The starting design is an 84-residue minibinder modelled against the curli assembly protein CsgC from Pseudomonas. It sits along the target's exposed strands, held mostly by backbone hydrogen bonds. All structures and binding effects here are computed estimates that experiments would still have to confirm.

Target sequence: MIDVSQLSLSIDAQRHGEAVLIRPQLQSPTPLTLQYRMTVRQSSASGTSSINQSGDLQSGAAGSLVTLSMPSGASCQVHLQVFQDDKLLKEADSDCE

Starting design: NSNIEAEIDYKDRPGGGFATLGDGVQIITIQPGKEDEFEKMVNAAKRFAEKLKKEFPNASIKQKIIIKDPKGRVEIIPITIKPQ

Predicted starting complex, target first:
Amino acid sequence: MIDVSQLSLSIDAQRHGEAVLIRPQLQSPTPLTLQYRMTVRQSSASGTSSINQSGDLQSGAAGSLVTLSMPSGASCQVHLQVFQDDKLLKEADSDCE
Amino acid sequence: NSNIEAEIDYKDRPGGGFATLGDGVQIITIQPGKEDEFEKMVNAAKRFAEKLKKEFPNASIKQKIIIKDPKGRVEIIPITIKPQ
Repeated sequence: MIDVSQLSLSIDAQRHGEAVLIRPQLQSPTPLTLQYRMTVRQSSASGTSSINQSGDLQSGAAGSLVTLSMPSGASCQVHLQVFQDDKLLKEADSDCE
Repeated sequence: NSNIEAEIDYKDRPGGGFATLGDGVQIITIQPGKEDEFEKMVNAAKRFAEKLKKEFPNASIKQKIIIKDPKGRVEIIPITIKPQ
């Protein structure tokens, strides 16, 4: 049984020049691996991009990295969800600052 | 670790992004009036796929990049990497 109030779910978004590096992060007092889904949506003058990523997310470990080009005027939104046994446990959002 | 993806040329990809681990699907929809970018985007996605295979040959990766334009063109670039 997981105590959801003890989970910390976040999205690390760091700008490197003309790119933003996005990584899902899970913290838990006990080691834990959950299923995750991460959606990244970006809009720019050239069009839209939607990235849907899924897999395992281990607490305390480095998550998968998503990189985005961020041309001037582009917008970016990230939605992150973690699951156990197909039940949504927690979610987080970021605007990719 | 994951810094290698940041070294891929991002200037040619509107809003491009790629996972280094795990499974993923990216859908790129080109805006009306930008149809001449379709071939550039397809070529950029193919270059990314080859670079990912070269840089992470021992990863387990199953990804797909789908590029669509207003004329109805669709290109699908699958990326599969299996540990040796």

The binder's second strand pairs with the target, with binder D23, V25, I27 and T29 bonding to target S54, N52, S50 and T48. Just beyond, binder Q31, K34 and E37 gather around target S46. Binder F18, in the first strand, and the nearby loop residues G16 and T20 pair with another stretch of the target, from L65 to S69.

Q: The first round tries G15F in a binder loop, where the glycine only grazes target Q42, S49 and S69. Is the predicted effect on affinity positive, negative, or null?

A: Strongly positive, and this becomes the best design so far. F15 lies against target S46, G47, T48, S49 and P71. The ring probably helps by covering a surface that glycine, with no side chain, leaves open.

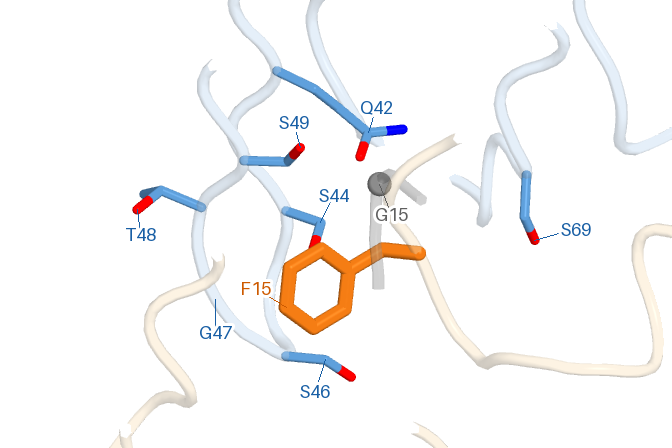
G15F beside target Q42, S46, G47, T48 and S49, with the old residue gray, the new one orange and the target's residues blue. The close-ups each come from a single predicted structure, whose polar contacts are dashed; the text goes by what most predictions agree on, which may be fewer bonds.

Q: Say we engineer in R13P/F15A/V42K. Binder R13 bonds through its backbone to target S69, F15 covers the patch around target S46, and binder V42, in the first helix, has no lasting contact. Gain, loss, or no real change in predicted binding?

A: A large loss. P13 and A15 hardly reach the target, and binder G16 and T20 lose their backbone pairing. Removing the ring is a likely cause, though the other replacements may contribute.

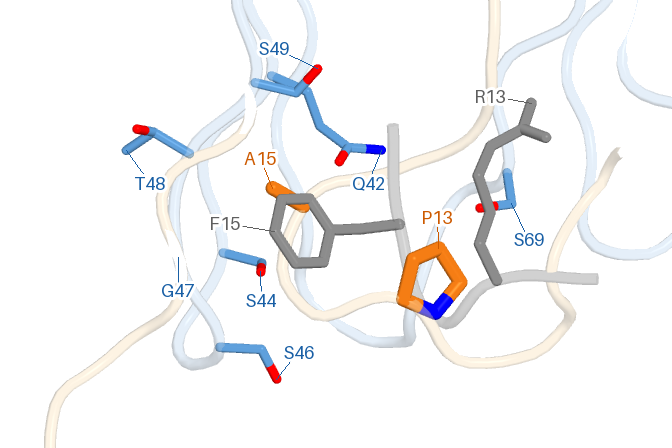
F15A and R13P with target Q42, S46, T48, S49 and S69.

Q: Binder I27, in the second strand, pairs with target S50. Is I27S a predicted upgrade?

A: No, more of a sidegrade, so I27 stays. Serine keeps the same pairing, which suggests that the main chain does the interface work here.

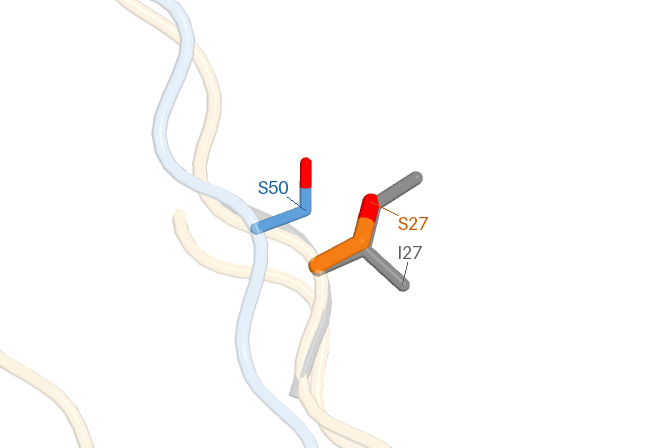
I27S next to target S50.

Q: Binder T20 and D23 pair with target L65 and S54, while binder Q26 bonds to target S49 and rests on I51. In the model, does T20I/D23R/Q26R tighten or loosen the complex?

A: It loosens the modelled complex greatly, leaving no reliable placement for the binder. Long, charged arginines may suit the pairing strand poorly, but there are no dependable contacts to check that against.

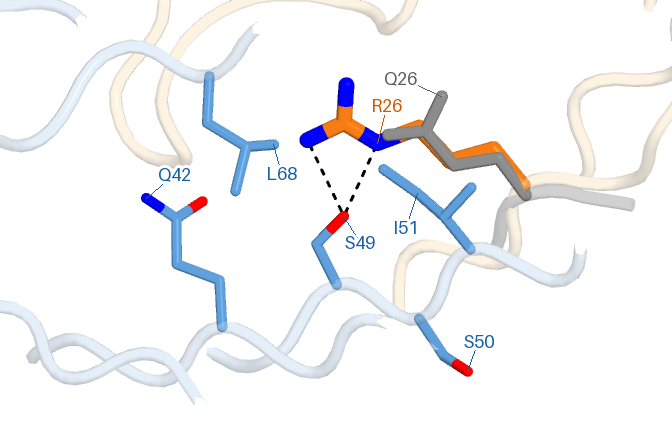
Q26R among target Q42, S49, S50, I51 and L68.

Q: The binder's F15 spans target S46 to S49 and P71. How does F15P alter the predicted interaction?

A: It is greatly diminished. Proline merely brushes target Q42, and binder R13 and G16 lose their backbone bonds to target S69. Proline both removes the aromatic surface and restricts the backbone, which probably pulls the loop out of shape.

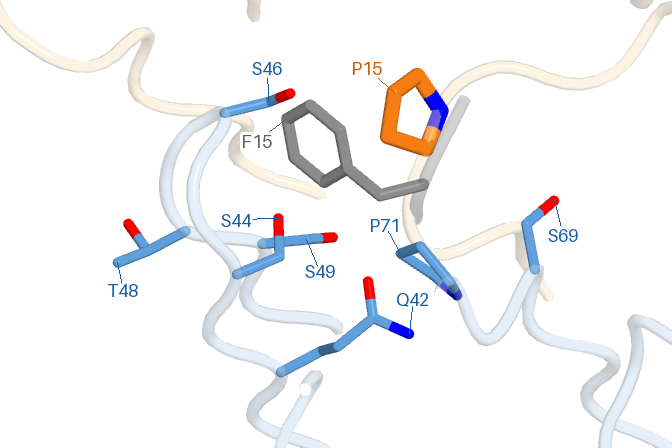
F15P with target Q42, S46, T48, S49, S69 and P71.

Q: Binder D23 and T29 pair with target S54 and T48, and the loop residue K34 lightly meets target A45 and S46. Is the predicted effect of D23L/T29M/K34T positive, negative, or null?

A: Strongly negative. The binder slides along the target strand, so that M29 pairs with target S50 and V25 with target S54, while T34 has no stable contact. Backbone bonds can form in several alignments, and the original side chains apparently help select one.

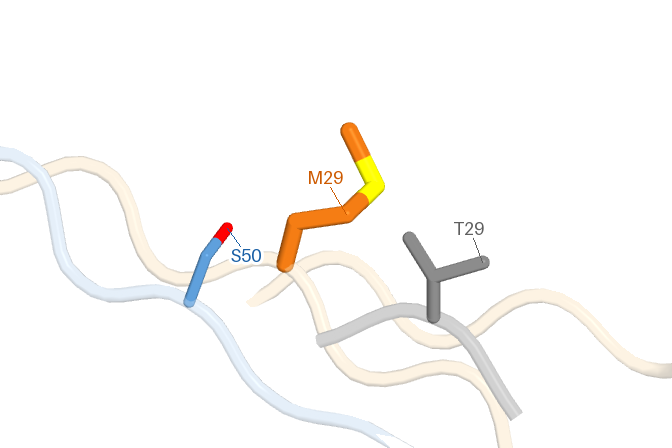
T29M near target S50, with the old binder laid onto the new pose.

Q: Say we introduce F15Y/F18Y/Q26A. F15 sits on the target's S46 patch, F18 pairs with target T67, and Q26 contacts target S49 and I51. Gain, loss, or no real change in computed binding?

A: A loss. Y15 stays against target S46, G47 and P71 and bonds to the S46 backbone, but Y18 loses its pairing and A26 makes only faint contact. Either new hydroxyl could be unsettling the fit, though this round cannot separate the replacements.

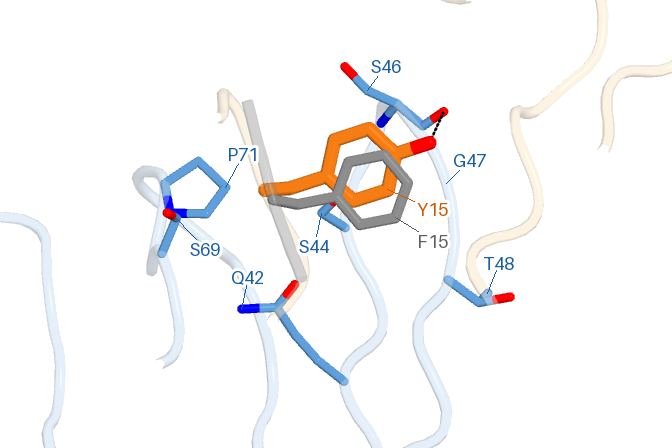
F15Y with target S46, G47, T48 and P71.

Q: F15R/I30K/E37Y changes binder residues around target S46: F15 lies against it, I30 skims it from the second strand, and E37 bonds to it from the helix. Is this a predicted upgrade?

A: No, a large downgrade, with no trustworthy arrangement of the complex. Trading a flat ring for a flexible, charged side chain may spoil the packing, although the cause is not isolated.

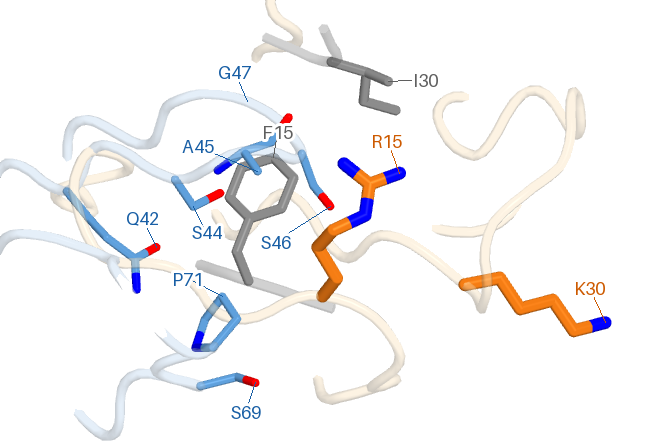
F15R and I30K near target A45, S46, G47 and P71, with the variant laid onto the earlier design's pose.

Q: Binder Q26 reaches from the second strand to bond with target S49 and lean on I51. Does Q26S tighten or loosen the modelled complex?

A: Neither, and Q26 is kept. Serine gives up the bond and most of the packing, while the backbone of binder G17 picks up target S49. That exchange may explain why the glutamine seems dispensable.

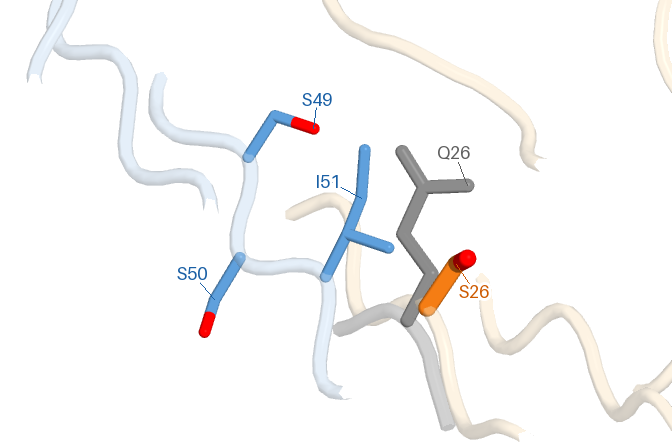
Q26S with target S49, S50 and I51.

Q: Binder E37, in the first helix, hydrogen-bonds to target S46. How does E37F alter the predicted interaction?

A: It leaves it essentially unaltered, so E37 stays. F37 rests against target S46, binder R13 gains bonds to target T67 and S69, and F15 loses its packing with target S49. The gains and losses plausibly cancel.

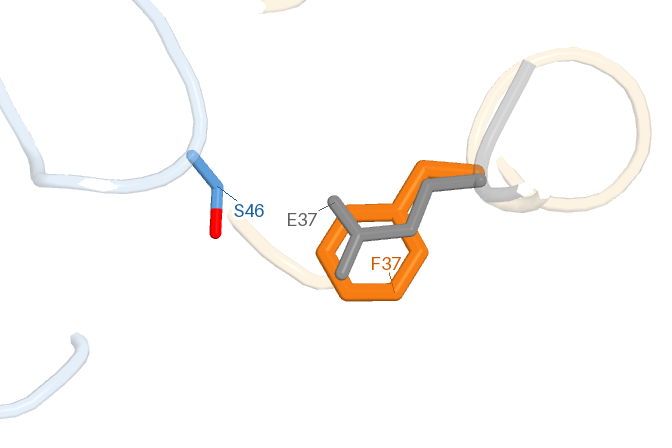
E37F beside target S46.

Q: Binder R13 and I27 make backbone bonds to target S69 and S50, and F15 covers the target's S46 patch. Is the predicted effect of R13N/F15L/I27L positive, negative, or null?

A: Strongly negative. N13 and L27 keep those bonds, but L15 packs only against target S46, and binder G16 loses its bond to target Q42. This hints that position 15 needs a ring's breadth as well as hydrophobicity.

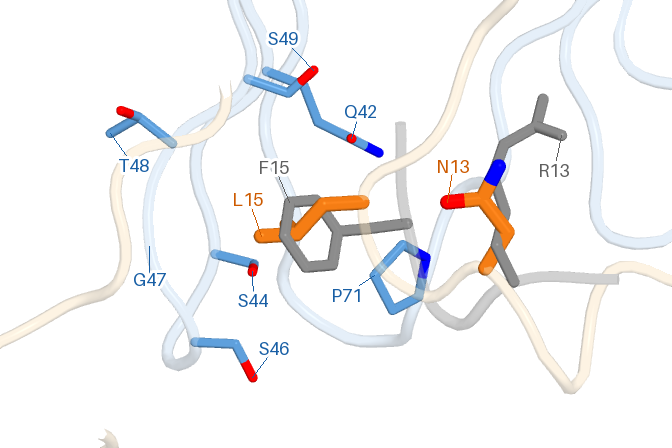
F15L and R13N with target Q42, S46, G47, T48, S49 and P71.

Q: Say we build P14A/F15G/T29S. Binder P14 grazes target S46, S69 and P71, F15 lies across the target's S46 patch, and T29 pairs with target T48. Gain, loss, or no real change in expected binding?

A: A large loss, and the binder's position becomes uncertain. Returning to glycine undoes the first round's replacement, and removing the neighbouring proline may make the loop floppier still.

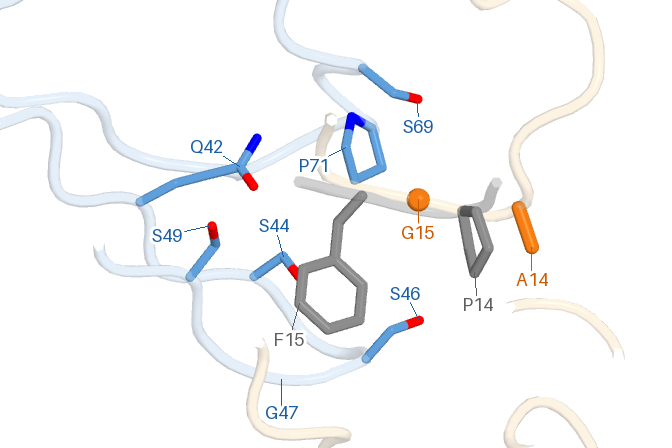
F15G and P14A near target S46, G47, S69 and P71, with the variant laid onto the earlier design's pose.

Q: Next to F15 and its packing around target S46, binder G16 bonds to target Q42 and S69. Further along, T20 pairs with target L65. Does F15Y/G16Q/T20I tighten or loosen the modelled complex?

A: It loosens it greatly. The binder shifts, Y15 has no lasting contact, and I20 pairs with target T67 in place of binder F18. Tyrosine stayed on the patch in an earlier round, so one suspect is the loss of G16, which may allow a turn that glutamine resists.

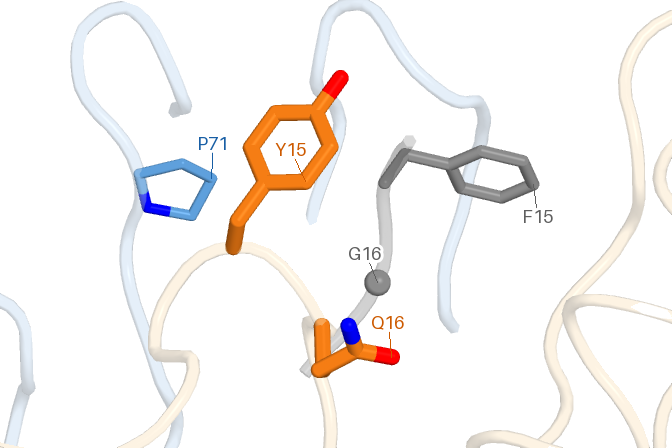
F15Y and G16Q near target P71, with the old binder laid onto the new pose.

Q: The backbone of binder L21 bonds to target Q53 and S64, V25 pairs with target N52, and Q26 contacts target S49 and I51. Does L21F/V25D/Q26A make the computed complex tighter or looser?

A: Neither, and none of these is carried forward. F21 settles against target S64 and D25 adds a bond to target N52, but A26 has little contact and binder F18 and T20 lose their pairing. The new contacts seem to offset the lost ones.

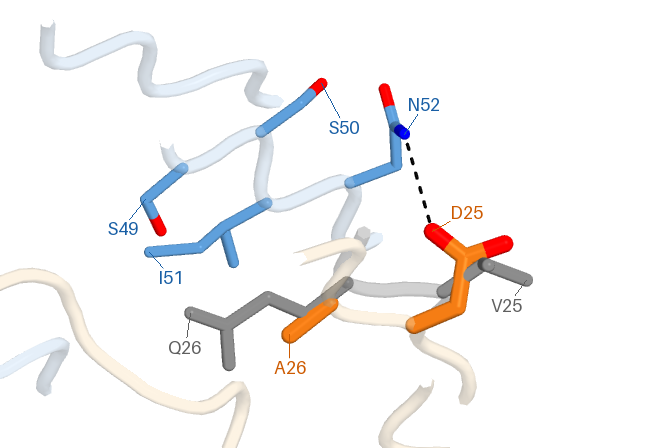
V25D and Q26A with target S49, S50, I51 and N52.

Q: Binder K34, in the loop after the second strand, just brushes target A45 and S46. How does K34S alter the predicted interaction?

A: It is diminished. S34 loses touch with the target and the strand slips, bringing binder V25 opposite target S54 and I27 opposite target N52. A similar slip accompanied K34T, so lysine may help set the alignment, though its light contacts do not explain how.

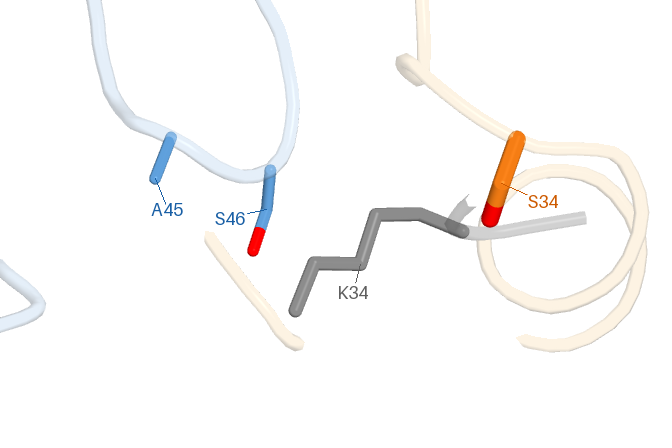
K34S with target A45 and S46.

Q: The binder's loop residue L21 uses its backbone to bond with target Q53 and S64. Is the predicted effect of L21S positive, negative, or null?

A: About null, so L21 remains. Serine keeps those bonds and adds its own to target S64. A hydrogen bond at a surface often gains little, since it replaces one with water, and that may apply here.

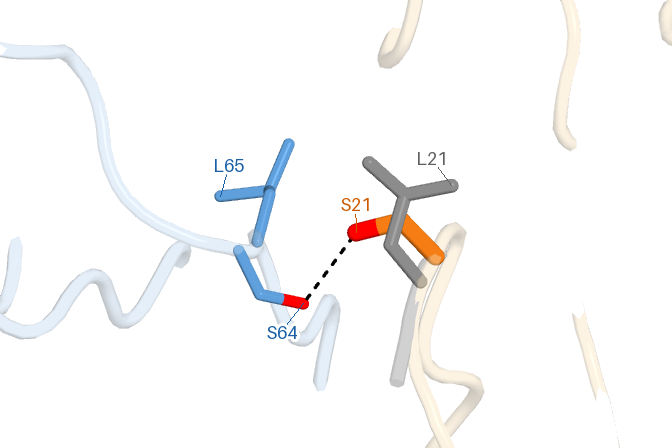
L21S beside target S64 and L65.

Q: Say we make Q26A/Q31P/K34Q. Binder Q26 contacts target S49 and I51, Q31 pairs with and rests on target S46, and K34 skims the same loop. Gain, loss, or no real change in predicted binding?

A: A large loss, with no dependable binding position. Proline lacks a backbone NH and could break the pairing at position 31, and losing K34 may add to the damage. Q26A is a weaker suspect, having appeared in a neutral round.

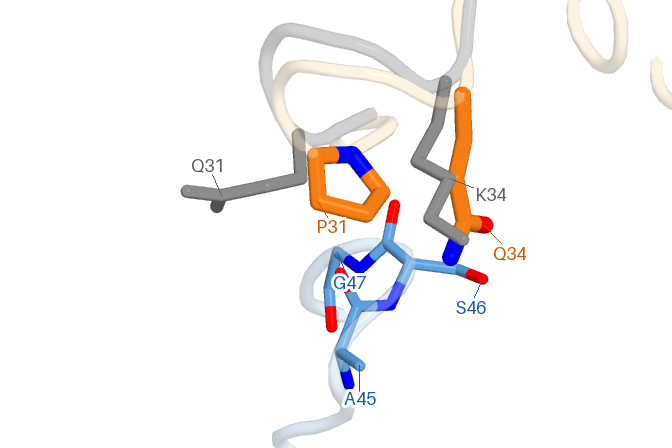
Q31P and K34Q near target A45, S46 and G47, with the variant laid onto the earlier design's pose.

Q: Binder V25 pairs with target N52, I30 grazes target S46 and G47, and E37 bonds to target S46. Is V25S/I30N/E37L a predicted upgrade?

A: No, a large downgrade, and the model cannot place the binder with confidence. Valine and isoleucine favor strand structure, so replacing both may weaken the binder's pairing edge, though no contacts are available to confirm this.

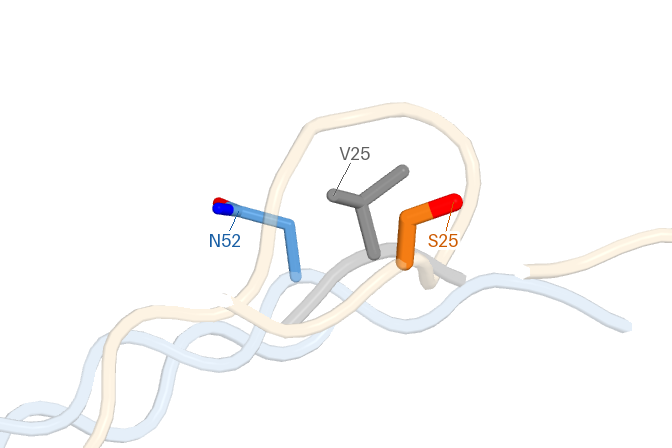
V25S near target N52, with the variant laid onto the earlier design's pose.

Q: The backbone of binder R13 bonds to target S69, T20 bonds to target L65 through both backbone and side chain, and Q26 contacts target S49 and I51. Does R13F/T20I/Q26T tighten or loosen the modelled complex?

A: It tightens the modelled complex and becomes the best design so far. F13 keeps the backbone bond, I20 stays paired while packing against target L65 and T67, and T26 rests on target I51. Binder P14 and A19 gain contacts with target S69 and Q53, while some others go, including E37's bond to target S46. Added nonpolar packing is a plausible reason, but no single replacement can take the credit, and T20I also appeared in two much poorer combinations.

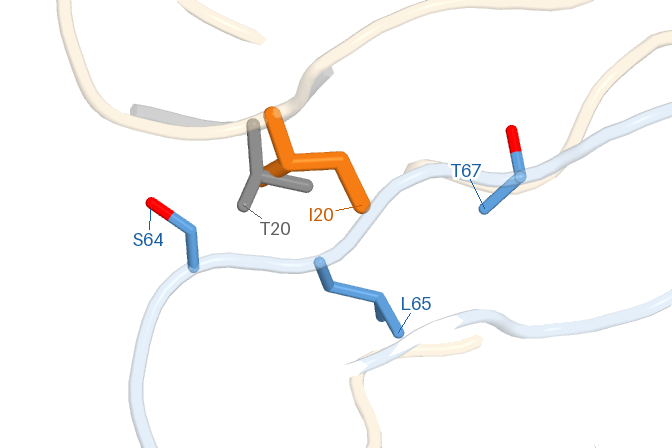
T20I with target S64, L65 and T67.

The best design overall carries R13F/G15F/T20I/Q26T. It is predicted to bind far better than the start, with a confidently modelled interface.

Final design: NSNIEAEIDYKDFPFGGFAILGDGVTIITIQPGKEDEFEKMVNAAKRFAEKLKKEFPNASIKQKIIIKDPKGRVEIIPITIKPQ

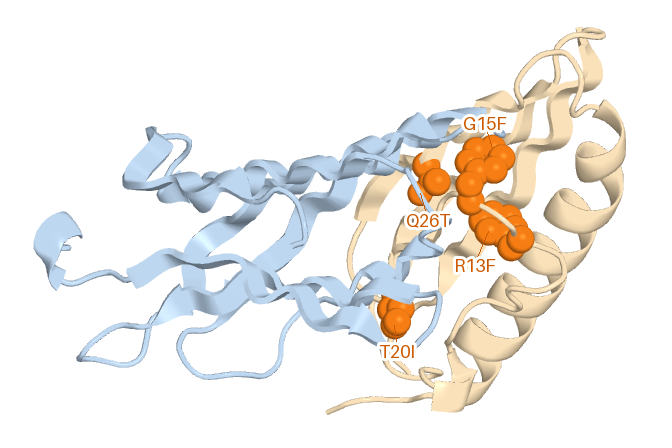
The final complex, with the target pale blue, the binder pale orange and the side chains that differ from the start shown as orange spheres.

For CsgC, the predictions favor a binder that pairs its backbone with both target stretches, S46 to S54 and L65 to S69. Binder positions 23, 25, 27, 29 and 31 carry the first pairing, and 16, 18 and 20 carry the second. The clearest side-chain preference is phenylalanine at binder position 15, lying over target S46, G47, T48 and P71. Every variant that replaces it fares worse. Phenylalanine at 13, isoleucine at 20 and threonine at 26 are favored as a set, with the latter two covering target L65, T67 and I51.

Binder positions 21, 26 and 27 each tolerate serine, and 37 tolerates phenylalanine, with no predicted gain. The predictions favor keeping K34 and, less certainly, G16 and the strand-forming residues of the pairing edge. They argue against proline at 15 and probably at 31, and against changes that let the strand slide out of alignment.